# Nanobody replacements against a helix-turn-helix protein

The target is a helix-turn-helix type 11 domain-containing protein from the Parcubacteria group, or possibly one domain of it.

Target sequence: MGICGFVLDQTVQKQDNKQKILDLLQGKGELSNSDIRAVLAVSRRSAVNYTTELEKEGKIEQVGDIGRGVVYRPQK

Starting nanobody (VHH): QVQLVESGGGLVQAGGSLRLSCAASGSLENVATNGWYRQAPGKQRELVAAIFKGGTLTYADSVKGRFTLSRDNAKNTVYLQMNSLKPEDTAVYYCNVLADGLYWGQGTQVTVSS

A model of the two together, with the target as the first chain:
């Protein structure tokens, strides 16, 4: 009874959630962290982890404005 | 300005069916996603089913094959058909729309008894 299946399941869930963020960006064009948290029903820390990984992969970009609210957009 | 009105919750025996409705009042434009979430006592809210712009559907693994999400565009209404209900499906079910803003319904209780 190994833990290999458990580890693979968590990896699949992470990849599924990252793909959902990309799918949402197709529909909305930009997302805030709170949009991601609400739609995916995930914690702030998880949402930050997902967006950080997607930025590192070159798939999204963070757009910061003066004042509040960092948003994410697709990167080409 | 959008208000979401949920209906269709209630008490049902295991193996039974319920149909939830979420009707949007007001003008809905640029809808990115519309879906259902649930929260059981002592647990975090989870995504149950959602439809994304372009028609892509997603379901939680625990409900695949039992729940069906559909939309009536003429009525601005999303339906969740829940079949083969289990006690583990007992929760408050919330409708959600992400469009120009983020909108939530008030929640409807679903209770599945054995």
């Amino acid at each position: 009874m190994g833990i290999c299946g458990f580890v693979l399941d968590q990896t699949v869930q992470k990849q599924d959630n990252k793909q959902k963020i990309l799918d949402l960006l197709q529909g909305k064009g930009e997302l805030s962290n709170s949009d991601i948290r609400a739609v995916l029903a995930v914690s702030r820390r998880s949402a930050v982890n997902y967006t950080t990984e997607l930025e590192k992969e070159g798939k999204i970009e963070q757009v910061g404005d003066i004042g509040r609210g960092v948003v994410y957009r697709p990167q080409k | 300005q959008v208000q979401l009105v949920e209906s269709g919750g209630g008490l049902v025996q295991a193996g039974g069916s319920l149909r939830l409705s979420c009707a949007a009042s007001g003008s809905l434009e640029n809808v990115a996603t519309n879906g259902w979430y649930r929260q059981a006592p002592g647990k975090q809210r989870e995504l149950v089913a959602a439809i994304f712009k372009g028609g892509t559907l997603t379901y939680a693994d625990s409900v695949k094959g039992r729940f069906t999400l559909s939309r009536d565009n003429a009525k601005n209404t999303v339906y969740l058909q829940m079949n083969s209900l289990k006690p583990e499906d007992t929760a408050v079910y919330y409708c959600n729309v992400l469009a120009d803003g983020l909108y939530w319904g008030q929640g409807t209780q679903v209770t599945v008894s054995s």

The target's site is mostly helical, running from Lys20 to Lys28 and from Ser34 to Leu40, with Leu31 and Ala41 in loops. Numbering is sequential along each chain and follows no antibody scheme.

All structures and binding outcomes here are computational predictions, and none comes from an assay. Each design alters the baseline, the best nanobody so far, and is compared with it. Every replacement is in the nanobody.

## Design 1: L102I

Would L102I make a stronger or a weaker candidate?

Result: Weaker, the prediction suggests. Leu102 in CDR3 rests against the target's Ala38, but with isoleucine no reliable complex emerges. Branching next to the backbone may spoil that fit.

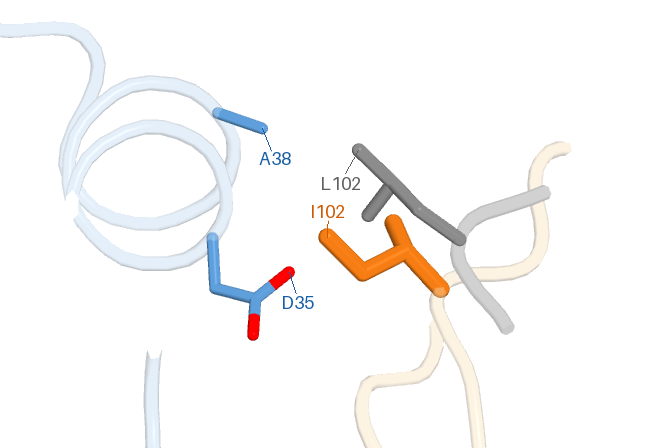
L102I near the target's Asp35 and Ala38, with the old side chain gray, the new one orange and target residues blue. In every panel, a dashed line is a polar contact in that particular model; the text goes by what most predictions agree on, which may be fewer bonds.

## Design 2: F52W

Is it true, as my colleague thinks, that F52W binds more poorly than the baseline?

Result: Yes, as predicted here. Phe52 in CDR2 lies against the target's Lys20, Asp23 and Leu24. Tryptophan leaves the binding arrangement uncertain, perhaps because its larger ring does not fit.

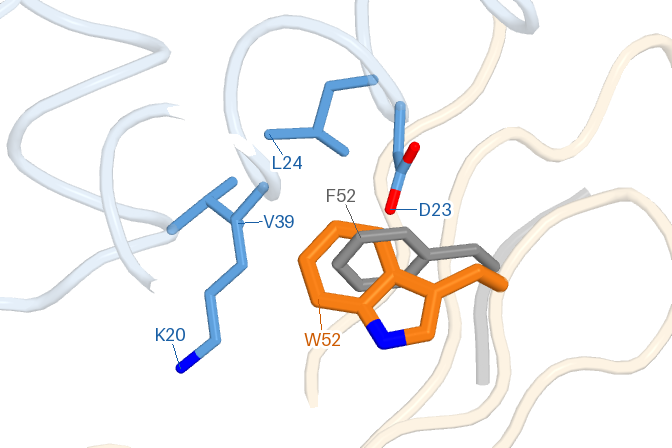
F52W with the target's Lys20, Asp23, Leu24 and Val39.

## Design 3: L98T

Up, down or flat: how does L98T affect predicted binding?

Result: Down. Leu98 in CDR3 reaches the target's Lys28, Asp35 and Val39. Threonine, shorter and more polar, probably cannot span them, and the nanobody cannot be placed with confidence.

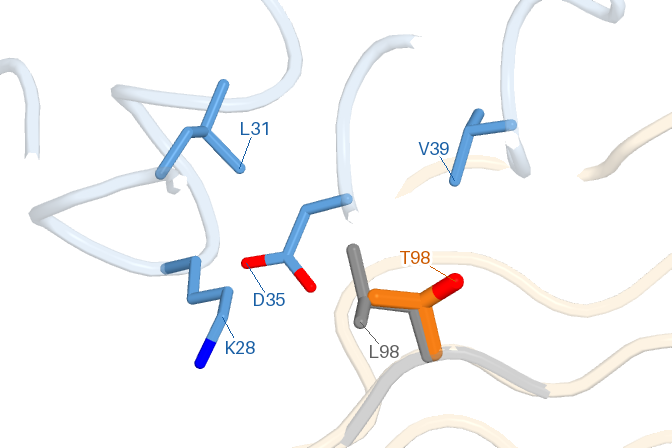
L98T overlaid on the baseline's pose, with the target's Lys28, Leu31, Asp35 and Val39.

## Design 4: E29D

Is E29D predicted to bind more strongly?

Result: No, it appears comparable. Neither Glu29 in CDR1 nor the shorter aspartate makes lasting contact with the target, so the original baseline stays.

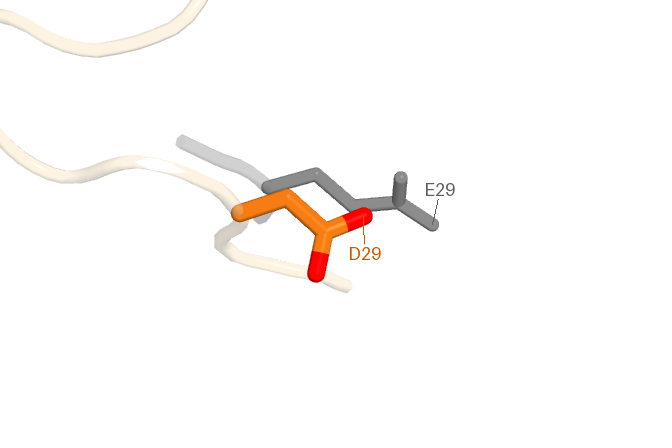
E29D, with no target residue close enough to draw.

## Design 5: K53F

Could you tell me whether K53F is predicted to improve on the baseline?

Result: Yes, an improvement, and it becomes the baseline. Lys53 in CDR2 touches the target's Gly27, while phenylalanine covers Gln26 too. Glycine has no side chain, so a flat ring can plausibly lie close to the helix there. The nanobody's Phe52 also gains the target's Val39, and its Ala32 trades Lys28 for Leu24.

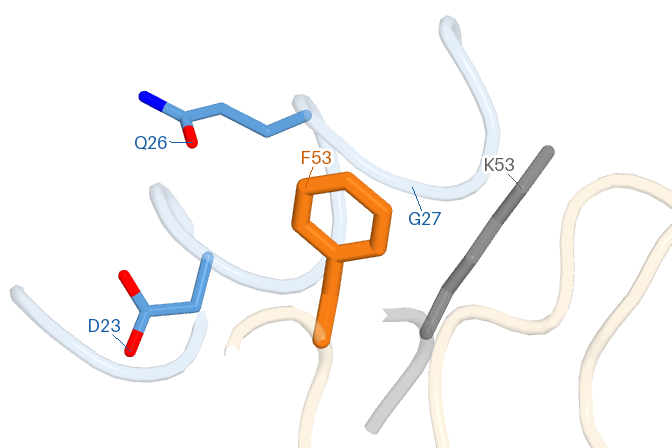
K53F with the target's Asp23, Gln26 and Gly27.

## Design 6: N34T

Can I order N34T without worrying about losing binding?

Result: No, predicted binding drops. Neither asparagine nor threonine at this CDR1 position steadily touches the target. The nanobody's Ala32 shifts from the target's Leu24 back to Lys28, so the effect may be indirect.

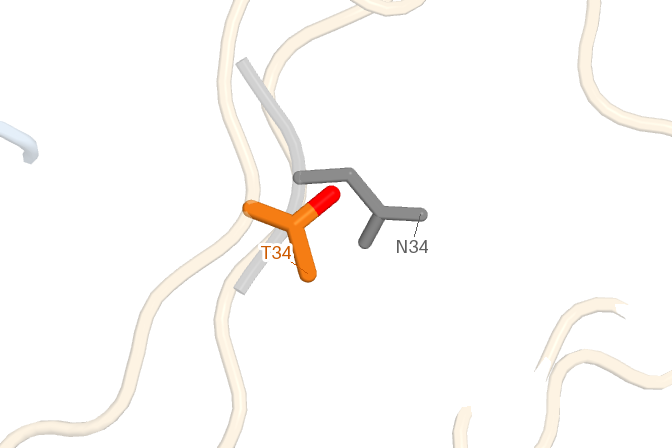
N34T, with no target residue within drawing range.

## Design 7: T33V

Would T33V be a stronger or a weaker candidate?

Result: Weaker, by prediction. Thr33 in CDR1 sits against the target's Leu24 and Val39. Valine might seem suited to these nonpolar neighbors, yet it yields no dependable pose. It puts a methyl in place of the hydroxyl, which may be the group that matters.

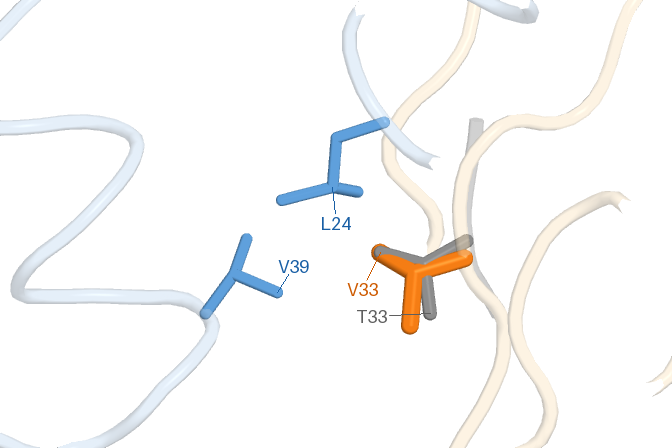
T33V with the target's Leu24 and Val39.

## Design 8: V31Y

My colleague expects V31Y to bind more poorly than the baseline. Do you agree?

Result: Yes, it is predicted to be weaker. Val31 in CDR1 grazes the target's Gly27, whereas tyrosine finds no steady partner. The nanobody's Thr58 gains a hydrogen bond to the target's Lys20, so the contacts do not readily explain the decline.

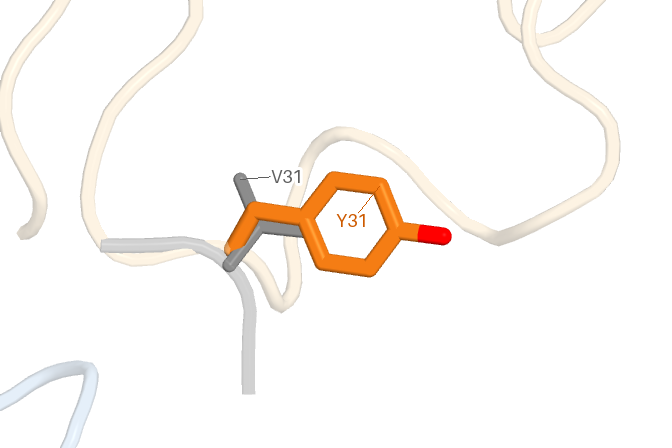
V31Y, with no target residue near enough to show.

## Design 9: T33S

Does T33S send predicted binding up, down or neither?

Result: Up, by a large margin, and T33S joins K53F in the baseline. Serine only brushes the target's Leu24 and Val39, where threonine packs against them. Contacts alone do not explain the gain. Taken with T33V, it suggests that this spot favors a hydroxyl with little bulk.

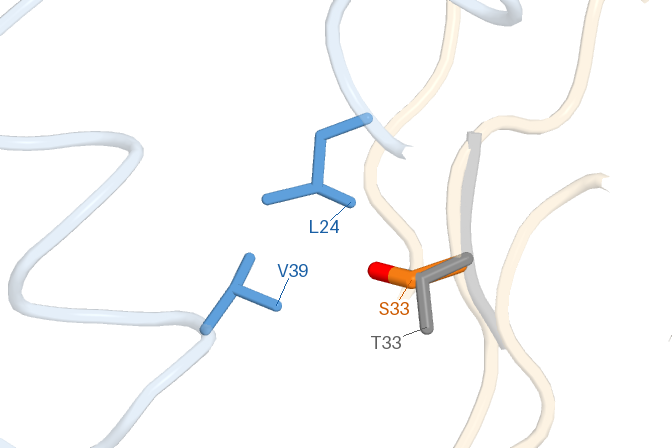
T33S with the target's Leu24 and Val39.

## Design 10: A32I

Is A32I predicted to bind more strongly?

Result: No, it appears to bind more weakly. Ala32 in CDR1 meets the target's Leu24 and Gly27. Isoleucine adds Lys28, but the nanobody's Leu98 loses the target's Asp35. The extra bulk may push CDR3 off its seat.

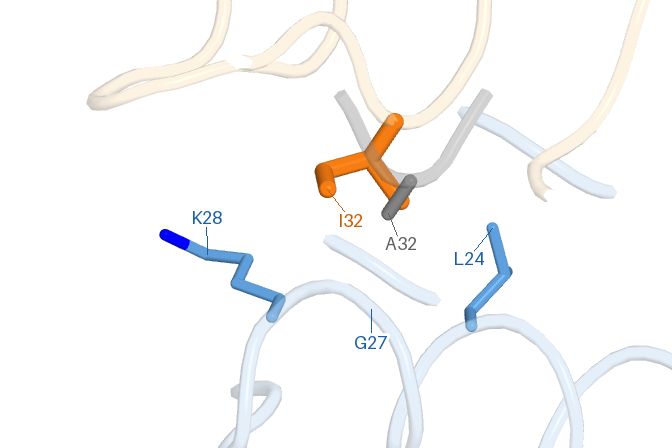
A32I with the target's Leu24, Gly27 and Lys28.

## Design 11: F53L

Would you kindly say whether F53L is predicted to be an improvement?

Result: No, a large step backward. Leucine touches the target's Gln26 and Gly27 just as phenylalanine does, so the partners do not explain it. Since lysine also fares worse, the ring's flat face probably matters more than hydrophobicity alone.

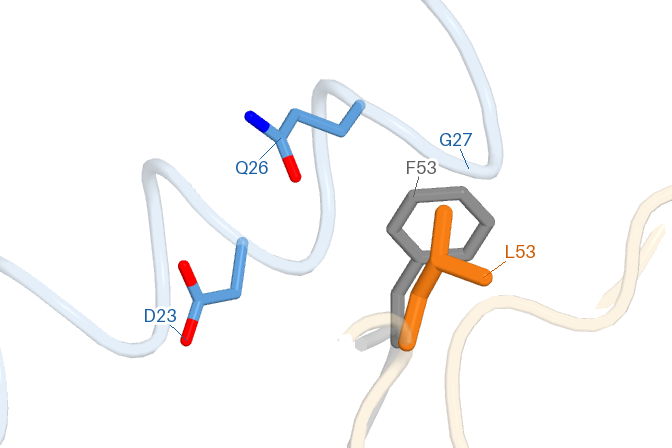
F53L with the target's Asp23, Gln26 and Gly27.

## Design 12: L102P

Can I order L102P and expect to keep binding?

Result: No, predicted binding falls sharply. Leu102 leans on the target's Ala38, while proline gives no trustworthy complex. Proline may distort CDR3 and, like isoleucine, fail to match leucine's shape.

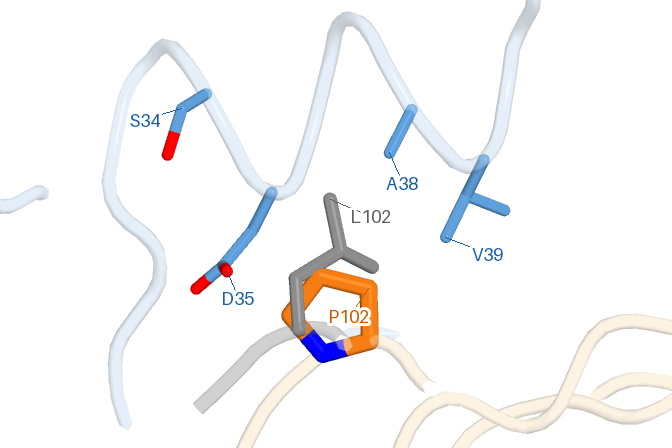
L102P with the target's Ser34, Asp35, Ala38 and Val39.

## Design 13: G54S

Is G54S a stronger or a weaker candidate?

Result: Stronger, the prediction indicates, and it enters the baseline. Gly54 in CDR2 has no lasting target contact. Serine hydrogen-bonds to the target's Asp23 through both side chain and backbone, and the backbone of the nanobody's Phe53 joins in. A carboxylate is a natural acceptor for such clustered donors.

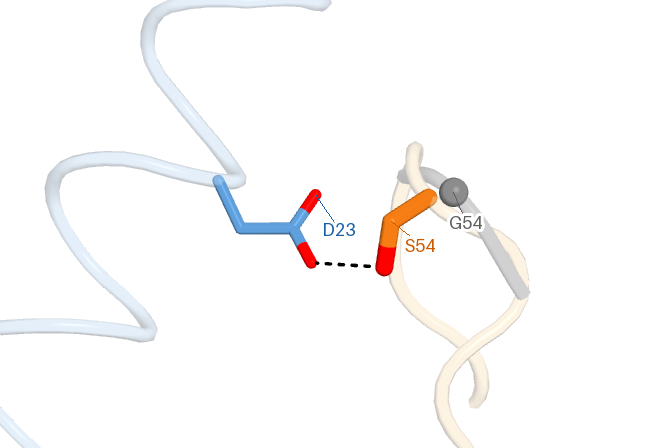
G54S with the target's Asp23.

## Design 14: S54F

Is my colleague justified in thinking that S54F binds more poorly than the baseline?

Result: Yes, predicted binding is far weaker. Phenylalanine rests on the target's Gln26, but the hydrogen bonds from nanobody positions 53 and 54 to the target's Asp23 vanish. The new packing seems a poor exchange for them.

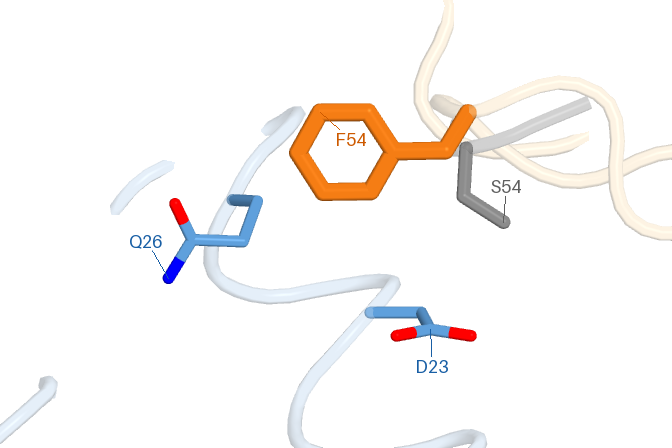
S54F with the target's Asp23 and Gln26.

## Design 15: N34T

Up, down or flat: what does N34T do to predicted binding on the present baseline?

Result: Flat, and it is not kept. Again neither side chain holds a target contact. The earlier penalty is absent now that T33S/G54S is present, though the contacts do not show why.

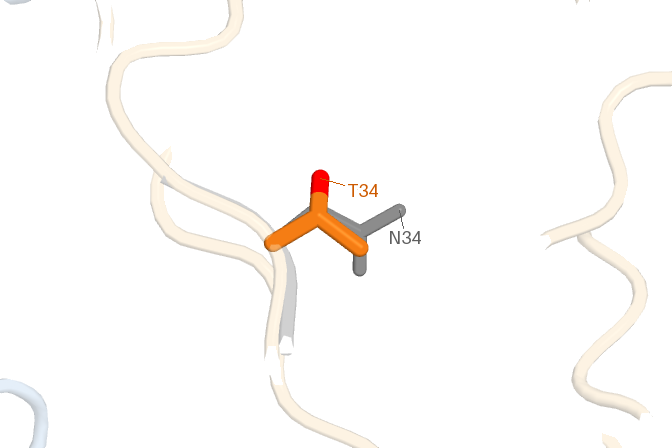
N34T, with no target residue close enough to draw.

## Design 16: D100K

Is D100K predicted to bind more strongly?

Result: No, it appears comparable. Asp100 in CDR3 skims the target's Lys28, and lysine hydrogen-bonds to it through the backbone. Charge seems to matter little here, and the baseline keeps aspartate.

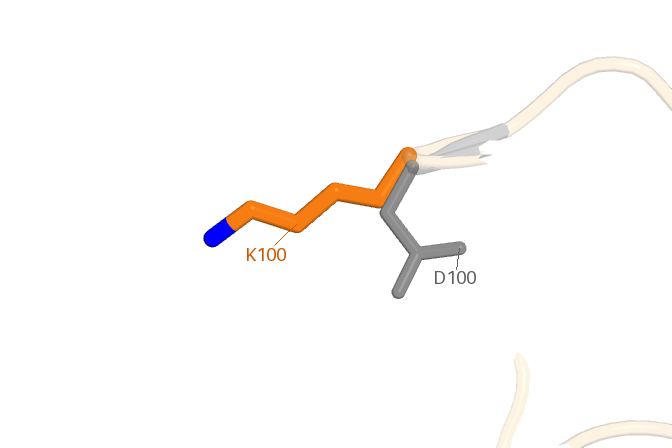
D100K, with no target residue drawn.

## Design 17: E29S

Could you let me know whether E29S is predicted to improve on the baseline?

Result: No, roughly equal, so glutamate stays. Serine, like both acidic residues, has no steady hold on the target, which probably explains this CDR1 position's tolerance.

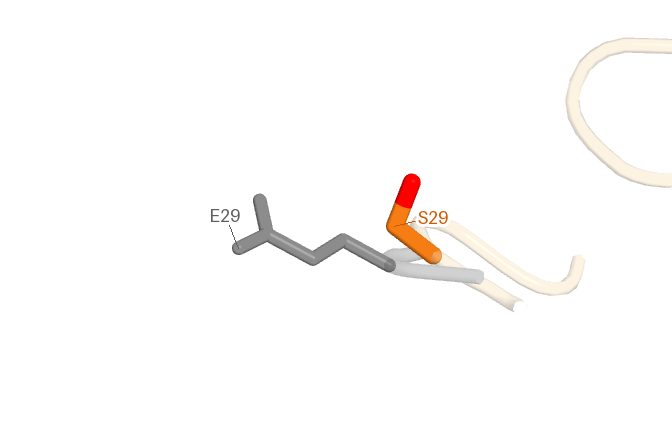
E29S, with no target residue within drawing range.

## Design 18: L98N

Can I order L98N without fear of losing binding?

Result: No, predicted binding drops steeply. Leu98 packs against the target's Lys28, Asp35 and Val39, but asparagine leaves the pose unresolved. Being close to leucine in size, it points to a need for nonpolar character, as threonine does.

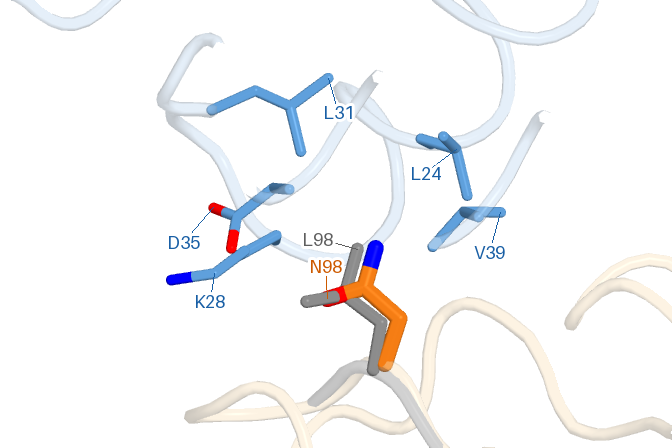
L98N overlaid on the baseline's pose, with the target's Leu24, Lys28, Leu31, Asp35 and Val39.

## Design 19: D100P

Would D100P be a stronger or a weaker candidate?

Result: Neither; it is predicted to be equivalent and is not kept. Where aspartate lightly touches the target's Lys28, proline forms a backbone hydrogen bond to it. As with lysine, that bond brings no evident benefit.

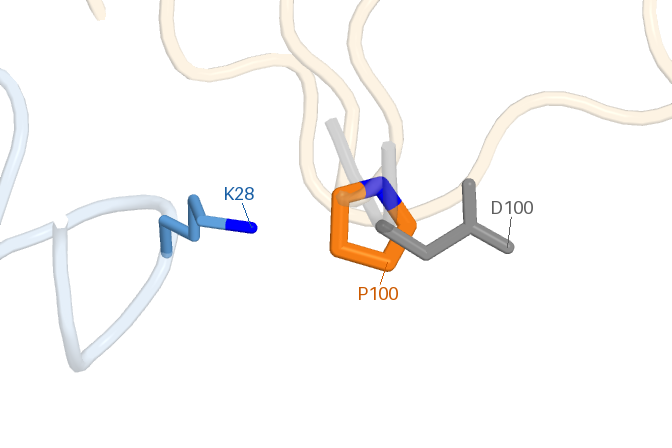
D100P with the target's Lys28.

## The best design

The best design carries T33S/K53F/G54S. It is predicted to bind far better than the starting nanobody, with a confidently modelled interface.

Final sequence: QVQLVESGGGLVQAGGSLRLSCAASGSLENVASNGWYRQAPGKQRELVAAIFFSGTLTYADSVKGRFTLSRDNAKNTVYLQMNSLKPEDTAVYYCNVLADGLYWGQGTQVTVSS

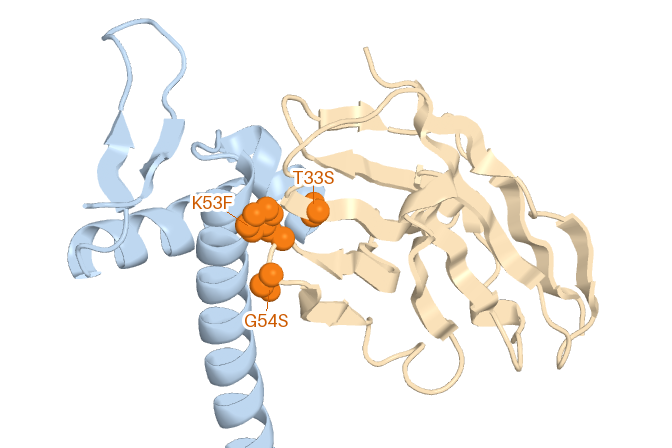
The final complex, with the target pale blue, the nanobody pale orange and side chains that differ from the start as orange spheres.

## What this target wants

The predictions favor a close nonpolar fit around the target's Leu24 and Val39, bordered by hydrogen bonds. In CDR2, they favor Phe52 across the target's Lys20, Asp23, Leu24, Val39 and Leu40, a flat ring at 53 over Gln26 and Gly27, and serine at 54 to engage Asp23. In CDR1, small residues do best: alanine at 32 and serine at 33. In CDR3, leucine is preferred at 98, against the target's Lys28, Asp35 and Val39, and at 102, against Ala38.

The nanobody's Tyr37 hydrogen-bonds to the backbone of the target's Val39 and packs against Val39 and Ala41, while its Trp104 meets Ala38 and its Thr58 meets Lys20. These three are never varied, so their importance is untested.

The predictions disfavor added bulk at nanobody positions 31, 32 and 52, branching at 33, leucine or lysine at 53, phenylalanine at 54, polar residues at 98, and isoleucine or proline at 102. Positions 29 and 100 tolerate the replacements tried, while threonine at 34 is at best neutral.